Designing a minibinder for a ParE-like toxin domain

The binder covers a patch of strands, neighbouring loops and one helix on the target, a ParE-like toxin domain-containing protein from Alphaproteobacteria. The 81-residue minibinder meets this surface mainly with its second and third helices. All structures and binding effects here come from computation, not experiment.

Target: MREDSYWTAFDDLPRDIQKLAESNYKLWKEKPSHASLRFKQIHPSKPIFSFRVGLRHRTVGVQTPDENLVWFWIGSFEQYKDTINE

Starting binder: MKKKKKKKLSKKSKKEIKKEFKEYRKMFPKRIKKLKKELNEAKKNKDMSKKELKALKMRLLKIIALYYFMQEEYKELLKKA

Folding the sequences together gives this model.
């Protein structure tokens, strides 16, 4: 599941990254263990996850106990820094 | 026309990366602490709906997620510097 905040960040991506993000999201739904995704939990205990979109872009998501994973952000680290300084 | 953000894409020194990391490590715990306090107060508020509490819990999870993402990225940058 992808939230409005994900789509807002998605719209700022270069078009080639947007295409790859869609491809990788579909792949994640079909085979989350696929090596190209490097899908992982990034917090030691909390249900916080990321997968890769190309070399420099990542997704960030959280899972609730009763819901599927909710992807709420996508971008490069430079875009991340711009986002958190607003 | 000058594109100020282009020069920020170059590789930063290890010292600059550590300085940025230190600043974010101060900022995020303050934001997390504030939201934890709001959630604790909301749990005591009898007028707070289950939907509102769930939204606050999700907001807390999301800011924690962003904090851990930042930490992972800075650790990776420091390994390359």
């Amino acid at each position: 599941m992808r939230e409005d905040s994900y789509w807002t960040a998605f719209d700022d991506l270069p078009r080639d990254i947007q295409k790859l993000a869609e491809s990788n999201y579909k792949l994640w739904k079909e085979k989350p263990s696929h090596a190209s995704l490097r899908f992982k939990q990034i917090h030691p205990s909390k249900p916080i996850f990321s997968f890769r979109v190309g070399l420099r872009h990542r997704t960030v998501g959280v899972q609730t106990p009763d819901e599927n994973l909710v992807w709420f952000w996508i971008g490069s680290f430079e875009q991340y820094k711009d986002t958190i300084n607003e | 026309m000058k594109k100020k953000k282009k020069k920020k894409l170059s590789k930063k020194s290890k010292k600059e990366i550590k300085k940025e990391f230190k600043e974010y490590r101060k900022m995020f715990p303050k934001r997390i602490k504030k939201l934890k306090k709001e959630l604790n107060e909301a749990k005591k508020n009898k007028d707070m709906s289950k939907k509102e509490l769930k939204a606050l819990k999700m907001r807390l999870l999301k800011i924690i997620a962003l904090y851990y993402f930042m930490q992972e990225e800075y650790k990776e940058l420091l390994k390359k510097a």

Residues belong to the binder unless marked as the target's. Each variant is made from the running best, initially the starting binder, and compared with it.

Variant 1. Problem: K62 forms a salt bridge with target E3 and touches target F72, while Y68 rests on target H43 and P44. What does K62→E/Y68→L do? Solution: Predicted affinity falls sharply, and no reliable pose emerges. Placing one acid beside another is a plausible cause, though losing the tyrosine ring may also matter.

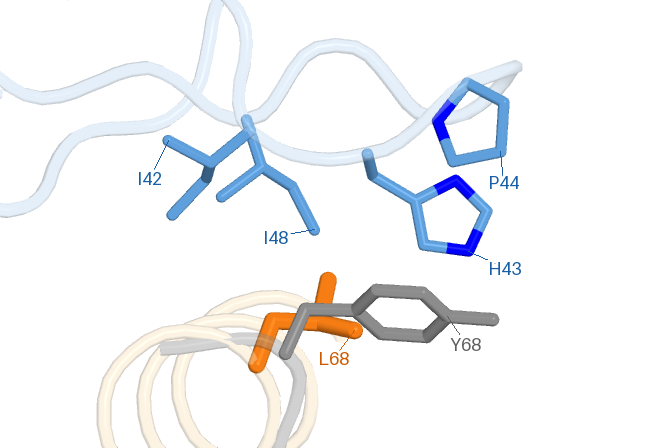
Y68→L near target H43 and P44, with the old side chain gray, the new one orange and target residues blue. In every panel, a dashed line is a polar contact in that particular model; the text goes by what most predictions agree on, which may be fewer bonds.

Variant 2. Problem: M27 grazes target I84, R31 hydrogen-bonds to that residue's backbone, and L66 packs against target F72 and Y80. How does M27→V/R31→Y/L66→Y fare? Solution: It scores below the running best. Its placement is uncertain, so the cause cannot be traced.

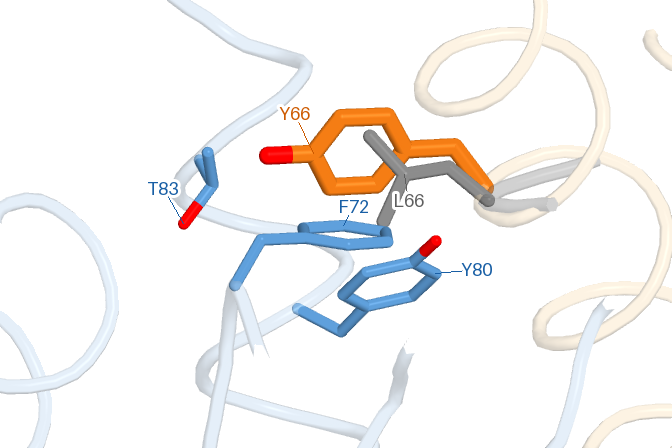
L66→Y with target F72, Y80 and T83.

Variant 3. Problem: A65 sits against target I48 and F72, and L77 against target F77. What follows from A65→W/L77→N? Solution: The pair is predicted to be very harmful, leaving no dependable pose. Tryptophan may overfill alanine's space, and polar asparagine may suit an aromatic neighbour poorly.

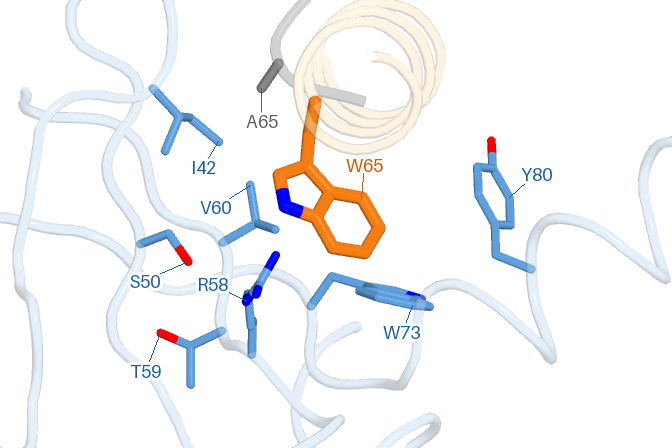
A65→W with target I42, R58, V60, W73 and Y80.

Variant 4. Problem: M58 lies on target V62 and T64, and L66 on target F72 and Y80. What is the effect of M58→F/L66→I? Solution: Predicted affinity falls, and the binding position becomes unclear. Both residues stay hydrophobic, so shape may be the difficulty.

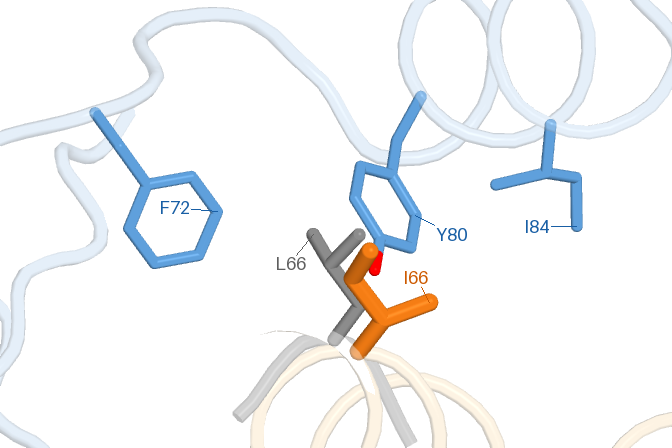
L66→I with target F72, Y80 and I84.

Variant 5. Problem: M58 touches target V62 and T64, and A65 touches target I48 and F72. How does M58→I/A65→S compare? Solution: It is predicted to destabilize the complex, with no trustworthy pose. Serine may bury a hydroxyl among nonpolar groups, but the isoleucine could equally be responsible.

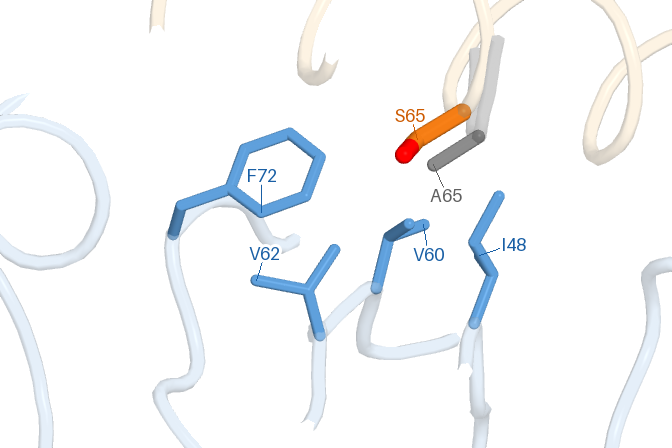
A65→S with target I48, V60, V62 and F72.

Variant 6. Problem: M58 contacts target V62 and T64, K62 target E3 and F72, and Y74 target F77. What comes of M58→L/K62→I/Y74→V? Solution: The variant scores lower and cannot be placed with confidence. Giving up a charge pair and an aromatic contact could explain this.

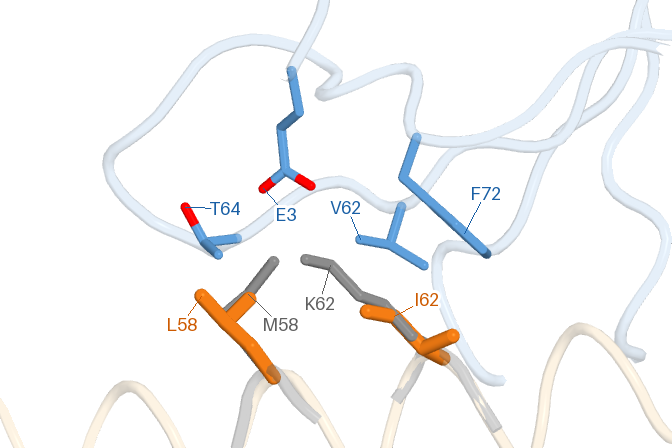
K62→I/M58→L laid onto the earlier design's pose, with target E3, V62, T64 and F72.

Variant 7. Problem: E73 forms a salt bridge with target R58 and packs against target F77. What does E73→K do? Solution: It is predicted to be harmful. Lysine still touches target F77 but loses the bridge, and its positive charge probably sits badly near the arginine.

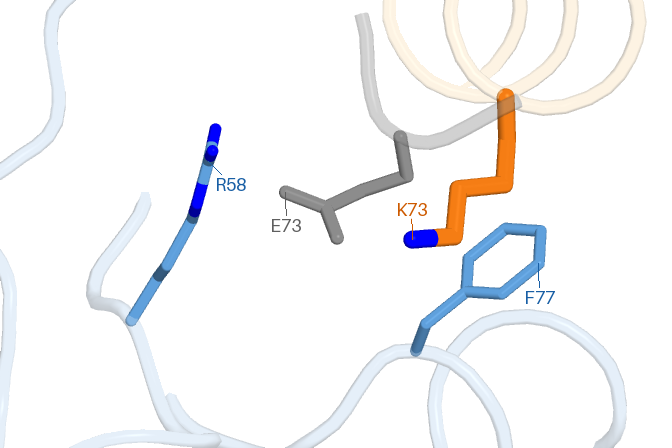
E73→K with target R58 and F77.

Variant 8. Problem: F69 packs among target R58, V60, W73 and Y80. How does F69→L fare? Solution: Predicted affinity rises, and this becomes the running best. Leucine touches target I42, R58 and Y80, while R31 gains a hydrogen bond to the backbone of target E86, and a few other contacts come and go. The smaller side chain may let the helix settle more comfortably.

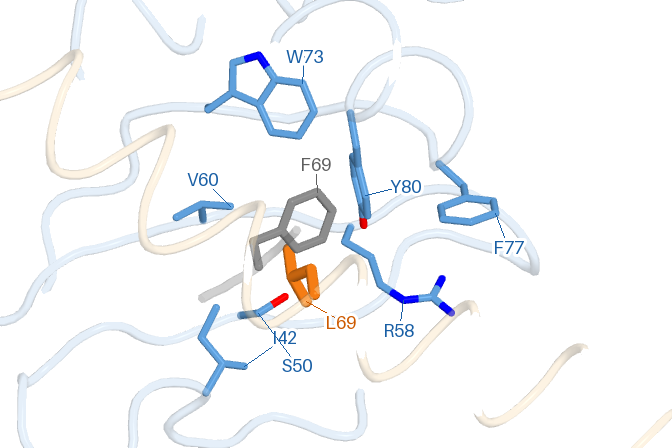
F69→L with target I42, R58, V60, W73 and Y80.

Variant 9. Problem: K62 now lies against target F72, W73 and T83, Y68 covers target I42, H43 and P44, and E73 pairs with target R58. What follows from K62→Q/Y68→S/E73→R? Solution: The variant scores far below the running best and lacks a credible pose. A positive charge at 73 probably clashes again, and serine offers little packing surface.

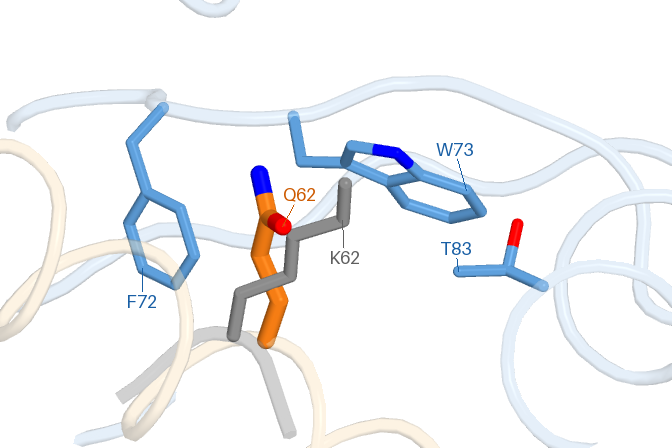
K62→Q with target F72, W73 and T83.

Variant 10. Problem: R31 touches target I84 and hydrogen-bonds to the backbone of target I84 and E86, while K54 forms a salt bridge with target E3. What does R31→K/K54→Y do? Solution: It is predicted to stabilize the complex, and both substitutions are kept. K31 retains the contacts with target I84, and Y54 both hydrogen-bonds to and packs against target E3. That added packing may help, but neither change is tested alone.

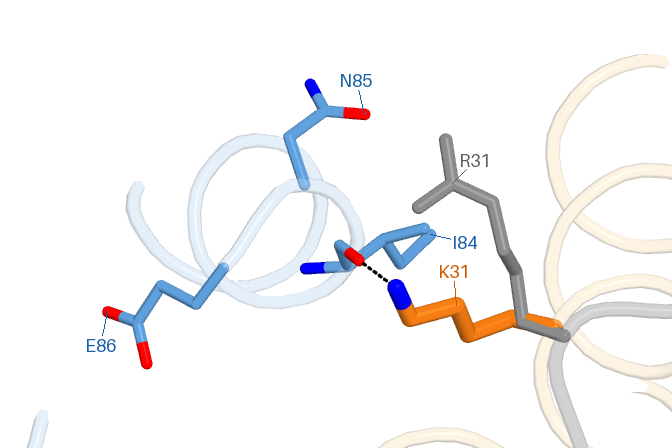
R31→K with target I84, N85 and E86.

Variant 11. Problem: Y24 leans on target K81, and Y67 has no lasting target contact. How does Y24→I/Y67→L compare? Solution: Predicted affinity falls. I24 reaches target Y80 and L67 stays uninvolved, but L66 and L69 both lose their packing on target Y80. Disturbing this hydrophobic cluster may be the cost.

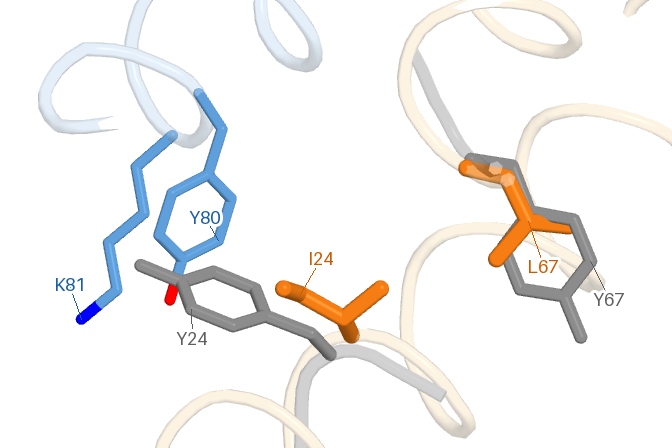
Y24→I/Y67→L with target Y80 and K81.

Variant 12. Problem: I64 only brushes target H43, K46 and I48, while E73 pairs with target R58 and touches target F77. What comes of I64→E/E73→M? Solution: It scores below the running best. The pose shifts, E64 forms a salt bridge with target K46, and M73 packs against target R58, W73, F77 and Y80. Contacts lost by K31, Y54 and M58 may outweigh these gains.

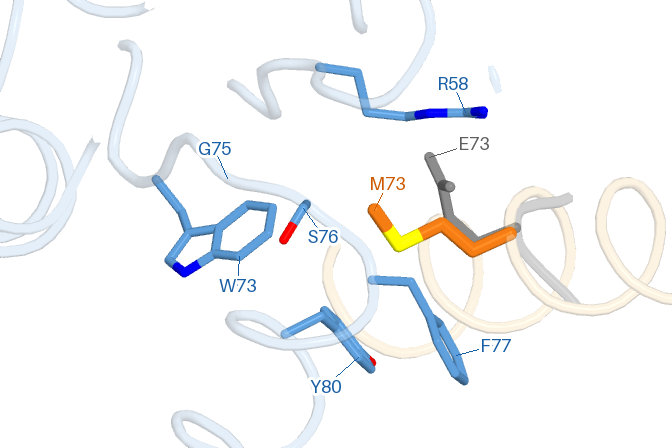
E73→M with target R58, W73, F77 and Y80, the old binder laid onto the new pose.

Variant 13. Problem: Y68 spreads over target I42, H43 and P44. What is the effect of Y68→A? Solution: It is predicted to be harmful. Alanine no longer reaches target P44, and contacts rearrange elsewhere, including loss of the Y54 hydrogen bond to target E3. In this design, the ring may help steady the pose.

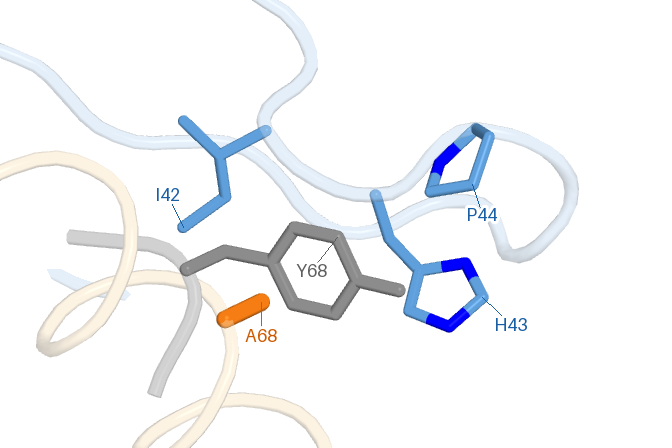
Y68→A with target I42, H43 and P44.

Variant 14. Problem: M1 makes no lasting target contact, M70 packs against target Y80, and E73 meets target R58 and F77. How does M1→Q/M70→G/E73→M fare? Solution: It scores above the running best and replaces it. The pose shifts, M73 packs against target R58, W73, F77 and Y80, and Y24 gains a hydrogen bond to target Y80. Q1 stays uninvolved, and G70 only skims target Y80. Since M73 also appears in variant 12, its effect may depend on its partners, with glycine perhaps making room here.

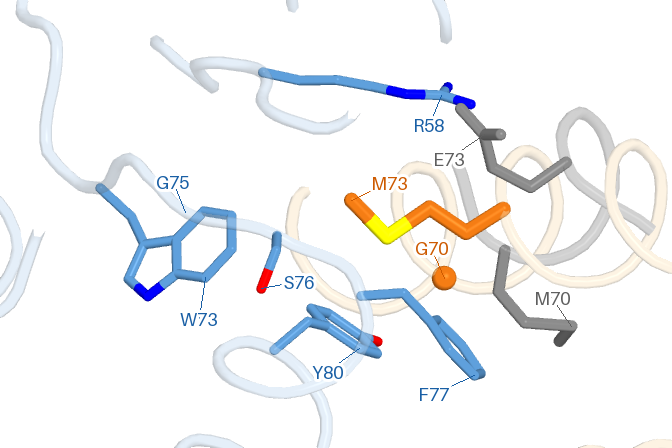
E73→M/M70→G with target R58, W73, F77 and Y80.

Variant 15. Problem: K3 has no stable target contact, L66 packs against target F72 and Y80, and Y68 covers target I42, H43 and P44. What does K3→F/L66→F/Y68→A do? Solution: It is predicted to be harmless but no better, so it is not kept. F66 touches target W73, Y80, T83 and I84, A68 keeps only target I42, and F3 adds no contact. F28 and K31 lose their hold on target I84, so gains and losses may cancel.

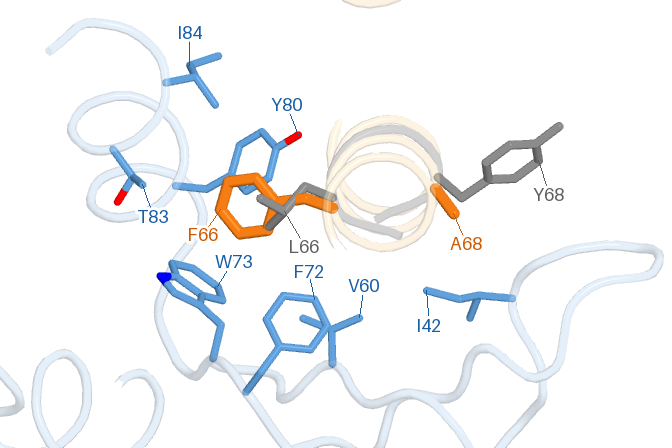
L66→F/Y68→A with target I42, F72, W73, Y80, T83 and I84.

Variant 16. Problem: K4 makes no regular target contact, and Y68 still covers target I42, H43 and P44. What follows from K4→V/Y68→A? Solution: Predicted affinity is about level, and the running best stays. V4 remains uninvolved, and A68 touches only target I42. Compared with variant 13, this suggests that the shifted pose relies less on the ring.

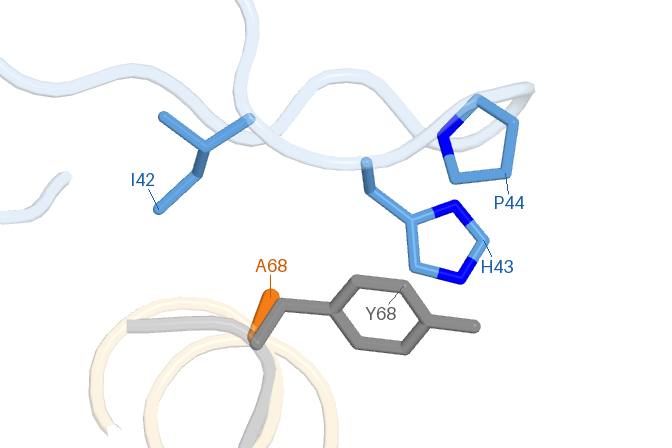
Y68→A with target I42, H43 and P44.

Variant 17. Problem: K62 pairs with target E3 and touches target F72, while L77 rests on target F77. How does K62→W/L77→I compare? Solution: It is predicted to destabilize the complex. W62 packs against target E3, V62 and F72, and I77 still touches target F77. The extra packing may not repay the lost salt bridge, though isoleucine's lower helix propensity could contribute.

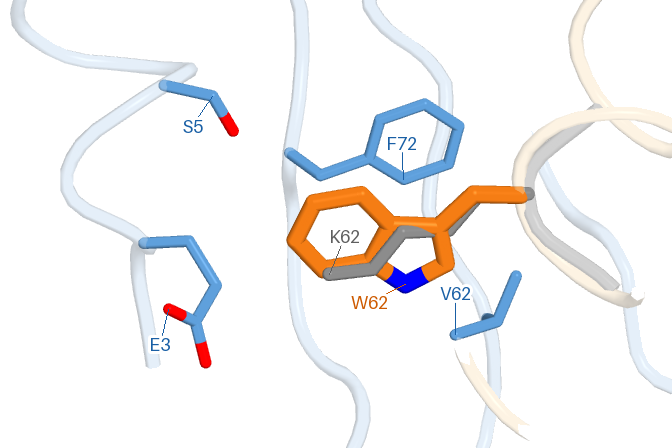
K62→W with target E3, S5, V62 and F72.

The overall best is variant 14, carrying M1→Q/R31→K/K54→Y/F69→L/M70→G/E73→M. It scores far above the starting binder, and its interface is modelled with confidence.

Final binder: QKKKKKKKLSKKSKKEIKKEFKEYRKMFPKKIKKLKKELNEAKKNKDMSKKELYALKMRLLKIIALYYLGQEMYKELLKKA

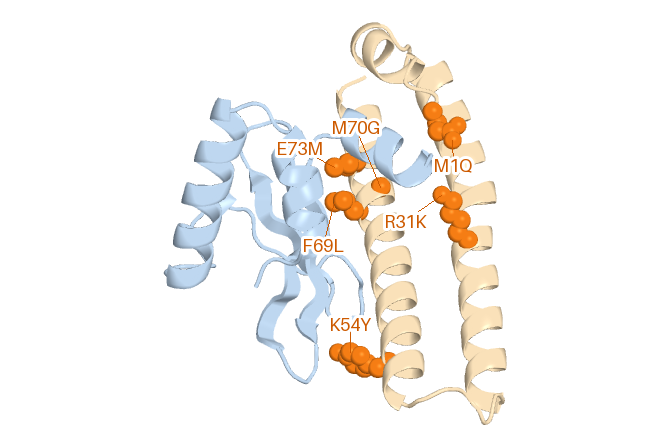
The final complex, with the target pale blue, the binder pale orange and side chains that differ from the start as orange spheres.

For this target, the predictions favor a hydrophobic helix face with well-matched side-chain sizes. L61, I64, A65 and L66 cover a patch including target I48, V62 and F72. Leucine is preferred to phenylalanine at 69, facing target V60, W73 and Y80. M73, introduced alongside G70, joins Y74 and L77 around target F77. From the second helix, Y24, F28 and K31 hold target Y80 and I84 through packing and hydrogen bonds. Y68 covers target I42, H43 and P44 but appears dispensable in the final pose.

Around this core, the predictions favor complementary charges: K62 with target E3, E20 with target K81, E72 with target K40, and E76 with target R52 and R58. They argue most directly against a positive charge at 73. Replacing K62 or putting a bulky or polar residue at 65 also looks unfavorable, although those substitutions are only tested in combination.